This site on the ATP-dependent Clp protease proteolytic subunit from Rhodobacterales poses a mixed chemical problem. Its helices offer aromatic rings interspersed with acidic side chains, while its loops expose backbone and small polar groups. A binder has to cover the rings without leaving the neighbouring polar groups unpaired.

Target sequence: MRQFARYTLIAALTLGSALMAHAEEDDLVFRVDGETLVYDTTRGDEAGGTDDIEVAHVDRLLALLRQNPEIRVLDLNSTGGSLYAGREMARIVLDFDLDTLVSGECFSSCVRIFLAGAGRRMLLGAKIGFHQTTWSPGSVEEYYNANRDSDGWGTPFDFASWVYEDTQTEVHDDLIYMIDRGVDAEFAVRTKGVRADDSWYPSRLELTRAGVLRERLRDAE

The starting design is a 67-residue minibinder with two helices and a trailing loop: MTNYERYKQYLAEVYRLAREIEEKSANAGSPESEAELAALKEKFEEAAERYRLFDAMFNDSGSDLPA

In silico complex, binder last:
């Protein structure tokens, strides 16, 4: 507790209010309901934060699972956010052997978390969606200009060369992840063909046939 | 180095500096010690901002897409 409180205080003093807002917002995006932990980012903006999956949520998820060992299900309602946070939360879901449920919408980095579930279900009326990720030109410009020297980008062309290779690696890793989680390979490839400014919400039947939705595999008793 | 590896490097640096600040704060009490602590806090702010800018670049939300 003291070490966590020290890091939180230091972050607030040096990073400004953004990390403090994220820490306070974590209680508003998570709710424990018996054996279910509800993660709903659509309410994040009501507390002055964002409606995104955020890195600050990763440590909160871990803490809640440790504090509440009876939790068996992560219930997801989110249109996405940080790709890094999605990867880390997926790892936590795997480590805790949780099932996942979509009660509203699950899109983009939310789907990576969902696929980590051993059993994967969705409620009637819920939807699961896919598209290619993209980078905001403004965010790319801001990062590059601020960090070109510290990160060793000698020219914009050096950065662009890295982006080209990194993008291919990311697509490869996403496909391998989906296939490892039991998703049909042709379905997985199709998700990478949906343009970033579009969305594809397959039917429940398509999701089931592809292995996106599945019952938990049971060990022999 | 992939984007994911770079994320981890940035966060590790932020946490390393936070630990160093905590340790130096326990021994603060001289003008030299206070100056060193202020320099560490400035490095921490720089590391945290680098991380924030990188993470913002890799944020992908469907909230703005057509229904």
């Amino acid at each position: 507790m003291r070490q966590f409180a020290r890091y939180t205080l230091i972050a607030a003093l040096t990073l400004g209010s953004a990390l403090m807002a994220h820490a306070e917002e974590d209680d508003l995006v998570f709710r424990v309901d018996g054996e279910t932990l509800v993660y709903d980012t659509t309410r994040g903006d009501e507390a002055g934060g964002t409606d995104d999956i955020e890195v600050a949520h990763v440590d909160r998820l871990l803490a809640l699972l440790r504090q509440n060992p009876e939790i068996r299900v992560l219930d997801l309602n989110s249109t996405g956010g940080s790709l890094y946070a999605g990867r880390e939360m997926a790892r936590i879901v795997l480590d805790f052997d949780l099932d996942t449920l979509v009660s509203g919408e699950c899109f983009s980095s939310c789907v990576r978390i969902f696929l980590a579930g051993a059993g994967r279900r969705m409620l009637l009326g819920a939807k699961i969606g896919f598209h290619q990720t993209t980078w905001s030109p403004g965010s790319v410009e801001e990062y590059y200009n601020a960090n070109r020297d510290s990160d060793g980008w000698g020219t914009p062309f050096d950065f662009a060369s890295w982006v080209y290779e990194d993008t291919q690696t990311e697509v490869h890793d996403d496909l391998i992840y989906m296939i490892d989680r039991g998703v049909d390979a042709e379905f997985a490839v199709r998700t990478k063909g949906v343009r970033a400014d579009d969305s594809w919400y397959p039917s429940r039947l398509e999701l089931t046939r592809a292995g996106v939705l599945r019952e938990r595999l049971r060990d022999a008793e | 180095m992939t984007n994911y590896e770079r994320y981890k490097q940035y966060l590790a640096e932020v946490y390393r500096l936070a630990r160093e600040i905590e340790e130096k704060s326990a021994n603060a009490g001289s003008p030299e010690s206070e100056a060193e602590l202020a320099a560490l806090k400035e490095k921490f702010e720089e590391a945290a901002e680098r991380y924030r800018l990188f993470d913002a670049m890799f944020n992908d939300s469907g909230s703005d897409l057509p229904a």

All structures and changes in binding described here are computed from predicted interfaces, not measured. Each round alters the best design so far and is compared with it. Substitutions come in groups, so their individual effects can only be inferred.

## Round 1

E49Q/R50K/M57A ranks worse and is dropped. Originally, the binder's Met57 lies against the target's Trp135, Ser139, Val140, Tyr143 and Phe159, and its Arg50 hydrogen-bonds to the target's Asn147. The variant has no reliable modelled placement. Alanine probably leaves the methionine's hydrophobic niche underfilled, which could outweigh removing the binder's Glu49 charge from beside the target's Glu142.

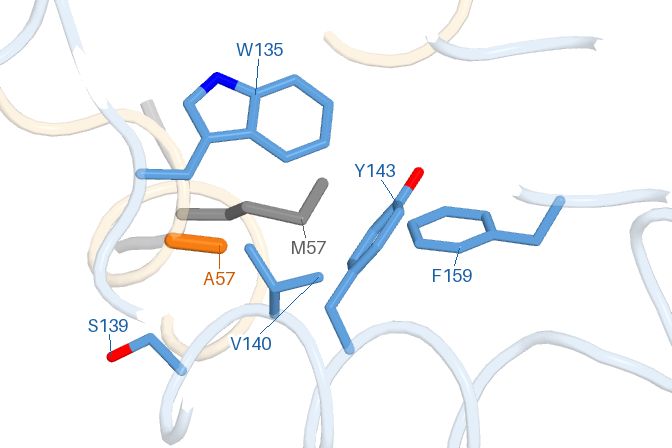
M57A beside target Trp135, Tyr143 and Phe159, with the old side chain gray, the new one orange and target residues blue. Throughout, dashed lines are the polar contacts of just the one model drawn; the description keeps to bonds found in a majority of the models.

## Round 2

F54W/D55Q/F58Y is predicted to be tolerated, ranking about level, and is not kept. The binder shifts, and its Tyr58 retains the backbone hydrogen bond to the target's Leu83 while adding a hydrogen bond to Glu170. However, binder position 55 loses its bond to the target's Ser82, and binder Asn3 gives up side-chain bonds to target Asp166 and Glu170. Binder Trp54 trades the target's Trp162 for Tyr84. These exchanges may cancel.

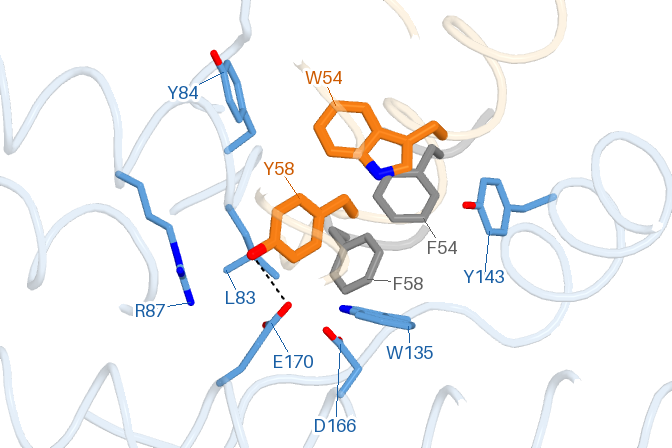
F58Y and F54W with target Leu83, Tyr84, Trp135, Tyr143 and Glu170.

## Round 3

N3S/E22L/A38E ranks better and becomes the best design so far. Like the asparagine it replaces, the binder's Ser3 hydrogen-bonds to the target's Asp166 and Glu170, and it adds a bond to Tyr84 as the binder repositions. A compact hydroxyl may suit this crowded spot. The binder's Leu22 only grazes the target's Leu15, and its Glu38 makes no lasting contact.

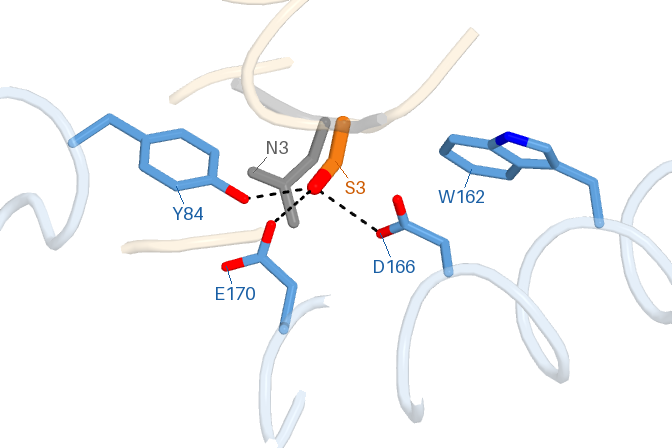
N3S among target Tyr84, Trp162, Asp166 and Glu170.

## Round 4

K41I/N59S/S61G gives a predicted loss and is set aside. The binder's Ile41 reaches the target's Arg6 and Tyr7, but binder position 59 loses its hydrogen bond to target Asp52, and binder Gly62 loses its backbone bond to target Thr79. Glycine at 61 may make the loop too flexible to hold its place.

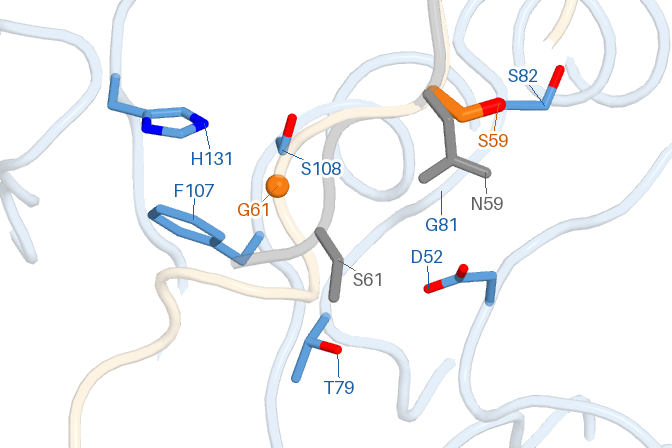
S61G and N59S near target Asp52, Thr79, Gly81 and Ser82.

## Round 5

A18H/L53Q/M57Q ranks far worse, yields no dependable pose and is discarded. The binder's Ala18 has no steady contact to lose, but its Leu53 and Met57 both cover the target's Tyr143, with Met57 also reaching Trp135 and Val140. Burying polar amides against this largely nonpolar surface is probably costly.

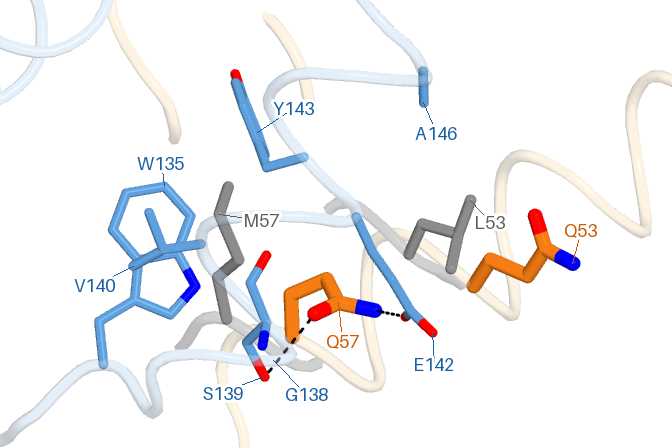
M57Q and L53Q facing target Trp135, Val140, Glu142 and Tyr143.

## Round 6

R50Y/R52Y/L65H is predicted to be severely damaging and goes no further. It removes the binder's Arg50, which bonds to target Asn147, its Arg52, which forms a salt bridge with target Glu142, and its Leu65, which rests against target His131 and Asp197. Losing positive charge beside an acidic surface is a plausible cause, though the variant's placement is too uncertain to tell.

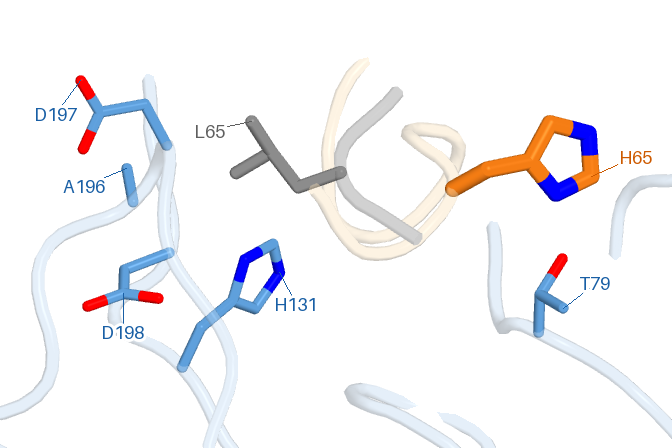
L65H near target His131, Ala196 and Asp197.

## Round 7

Y4K/Y51Q/L65A is predicted to destabilize the complex and is not retained. The binder's Tyr4 lies against the target's Tyr84 and Arg87 while hydrogen-bonding to Glu88. Lysine keeps only the Arg87 contact and adds a salt bridge to target Asp173. The binder's Gln51 merely brushes target Val55, and its Ala65 loses steady contact. One new charge pair apparently cannot replace so much packing.

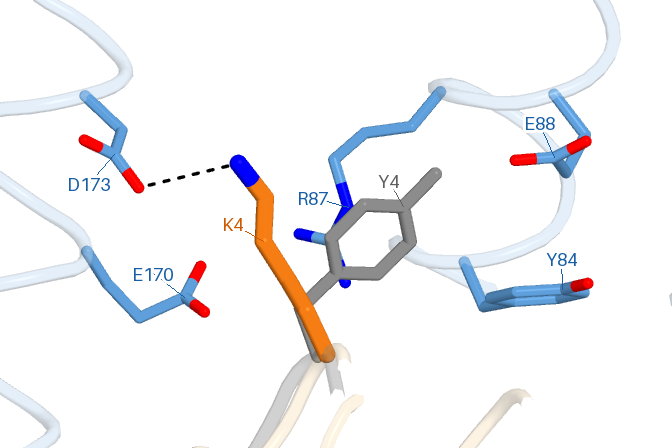
Y4K with target Tyr84, Arg87, Glu88 and Asp173.

## Round 8

Y4E/L53V/D60Q ranks worse, leaving the best design so far unchanged. The binder's Glu4 lacks tyrosine's bond to the target's Glu88 and brings a like charge near Asp173. Binder Gln60 loses aspartate's hydrogen bonds to target Ser108 and His131, reaching the backbone of Thr134 instead. Binder Val53 keeps leucine's partners, so positions 4 and 60 are the likelier causes.

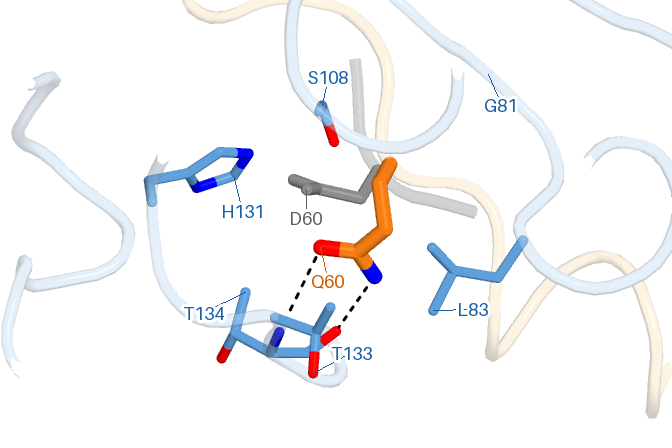
D60Q beside target Gly81, Ser108, His131 and Thr134.

## Round 9

D60H/G62M/L65R is predicted to be roughly neutral and is not adopted. In a shifted pose, binder positions 60 and 62 lose their hydrogen bonds to the target's Gly81, Ser108, His131 and Thr79. The binder's Arg65 gains a salt bridge to target Glu105, a hydrogen bond to Tyr201 and contact with Phe107. These may compensate, suggesting that the loop can be anchored in more than one way.

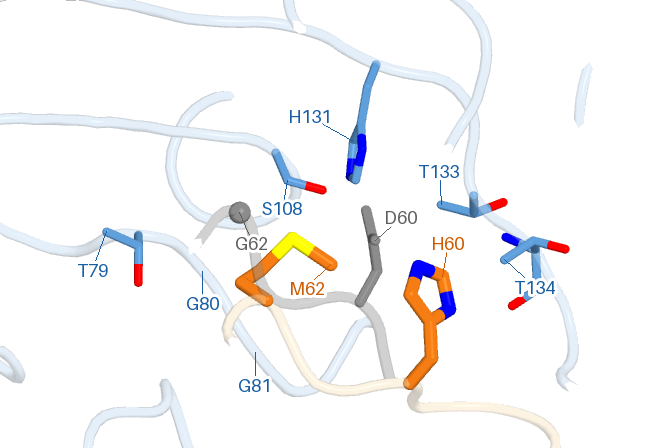
D60H and G62M near target Thr79, Gly81, Ser108 and His131.

## Round 10

S3L/L22G/A48Q brings a large predicted loss, with no trustworthy placement, and is dropped. Leucine cannot reproduce the side-chain hydrogen bonds from the binder's Ser3 to the target's Tyr84, Asp166 and Glu170. Binder positions 22 and 48 have little or no target contact beforehand, but glycine could weaken the first helix.

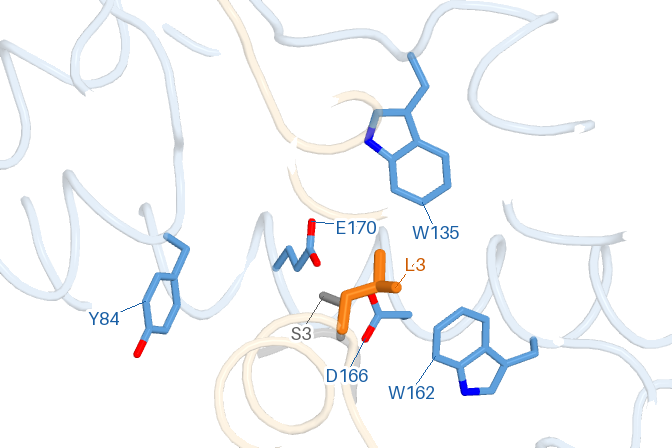
S3L among target Tyr84, Trp162, Asp166 and Glu170.

## Round 11

L11F/R50E/L53F ranks worse and is left behind. The binder shifts, its residue 11 leaving the target's Val55 for Ile10, while its Phe53 adds target Ala146 to leucine's partners. Binder Glu50 loses arginine's hydrogen bond to target Asn147, and its negative charge probably suits this acidic region poorly.

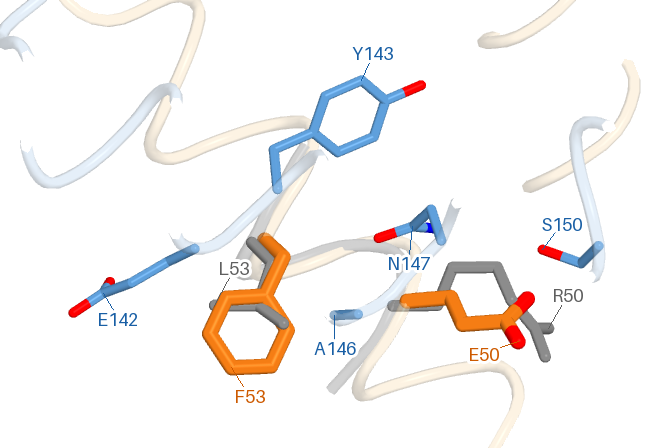
L53F and R50E beside target Glu142, Tyr143, Ala146 and Asn147.

## Round 12

L11I/M57L/S61Y is a predicted loss and is not carried forward. The binder's Leu57 keeps methionine's neighbours, and its Tyr61 hydrogen-bonds to the target's Asp52. Yet the pose moves, binder Ile11 only skims target Val55, and binder Arg50 and Asp60 each lose a hydrogen bond. Changes in side-chain shape may disturb the wider fit even where local contacts survive.

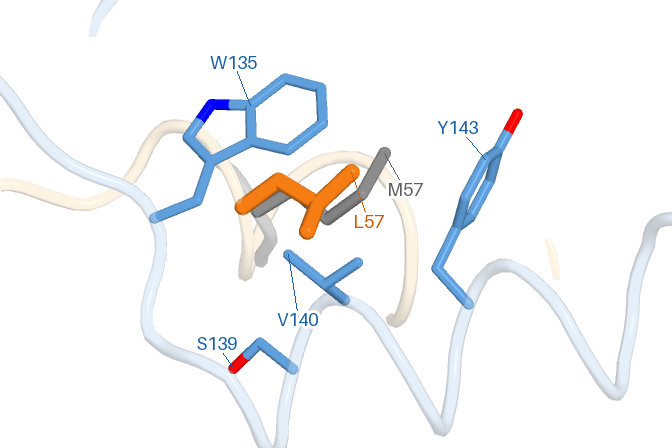
M57L against target Trp135, Ser139, Val140 and Tyr143.

## Round 13

K41I/Y51F/R52K is predicted to stabilize the complex and becomes the best design so far. The binder's Phe51 keeps tyrosine's contact with the target's Val55, while neither its Ile41 nor its Lys52 touches the target steadily. The salt bridge from binder position 52 to target Glu142 disappears, and binder Arg50 swaps its hydrogen bond to target Asn147 for a salt bridge to Asp151. That new pairing may help, but the contacts do not clearly explain the gain.

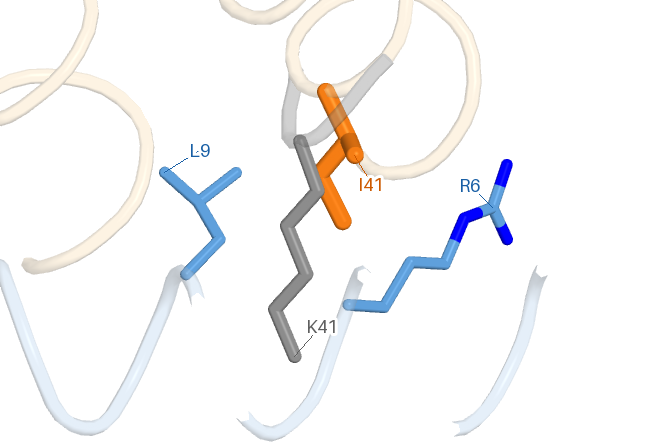
K41I with target Arg6 and Leu9.

## Round 14

Y7L/F54L/D60F ranks far worse and is discarded. The binder's Phe60 loses all of aspartate's contacts, including bonds to the target's Gly81, Ser108 and His131. Binder Leu54 keeps target Tyr143 but loses Trp162, while binder Leu7 still meets target Tyr84 in the shifted pose. Unlike round 9, no replacement anchor appears in the loop, which may explain the different outcome.

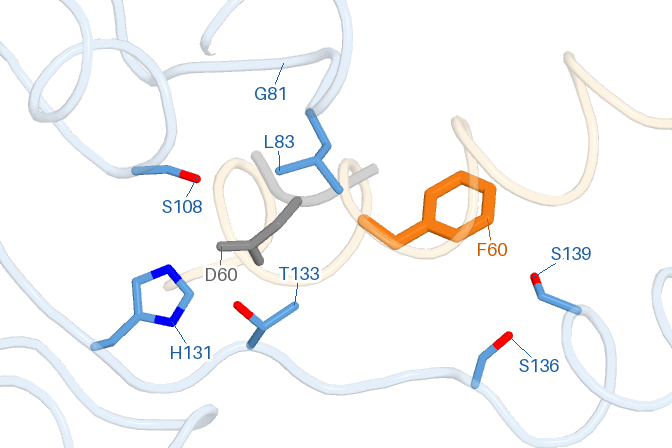
D60F near target Gly81, Ser108, His131 and Thr133.

## Round 15

Y7T/Y15K/N59S is predicted to be advantageous and is kept. The binder's Lys15 replaces tyrosine's hydrogen bond to the target's Asp59 with a salt bridge and also touches Met20, a plausible source of the gain. The smaller binder Thr7 still contacts target Tyr84, though binder Ser3 leaves that ring. Binder Ser59 again gives up the bond to target Asp52. Both N59S and K41I now appear in improved designs, which casts suspicion on S61G in round 4 without isolating it.

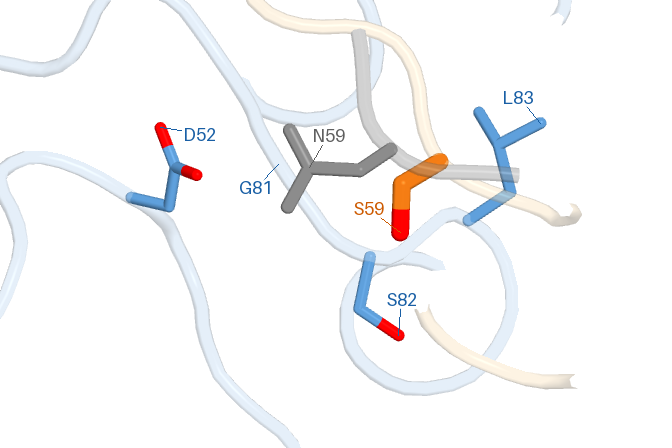
N59S near target Asp52, Gly81, Ser82 and Leu83.

## The resulting design

The best design overall carries N3S/Y7T/Y15K/E22L/A38E/K41I/Y51F/R52K/N59S, from rounds 3, 13 and 15. It ranks far better than the start, and its interface is predicted with confidence.

Final sequence: MTSYERTKQYLAEVKRLAREILEKSANAGSPESEAELEALIEKFEEAAERFKLFDAMFSDSGSDLPA

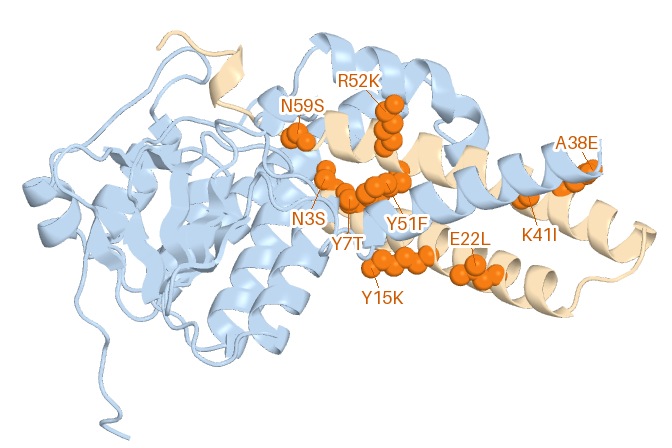
The final complex, with the target pale blue, the binder pale orange and side chains that differ from the start as orange spheres.

## What this target wants

The predictions favor a nonpolar face on the binder's second helix: Leu53, Phe54 and Met57 over the target's Tyr143, Trp162 and Trp135, followed by an aromatic residue at 58 whose backbone pairs with target Leu83. Every variant replacing Leu53 or Met57 ranks worse, although always alongside other substitutions.

On the binder's first helix, they favor a small hydrogen-bonding residue at 3 for target Asp166, and tyrosine at 4 for target Tyr84, Arg87 and Glu88. Binder Leu11 and Phe51 suit the target's Val55. Positive charge appears useful at binder positions 15 and 50, opposite target Asp59 and Asp151, with arginine preferred at 50.

The binder's loop appears to need a polar anchor, either Asp60 at the target's Ser108 and His131 or possibly Arg65 at its Glu105. The predictions argue against polar or very small residues at binder positions 53 and 57, nonpolar bulk at 3 or 60, a charge at 4, and an acid at 50.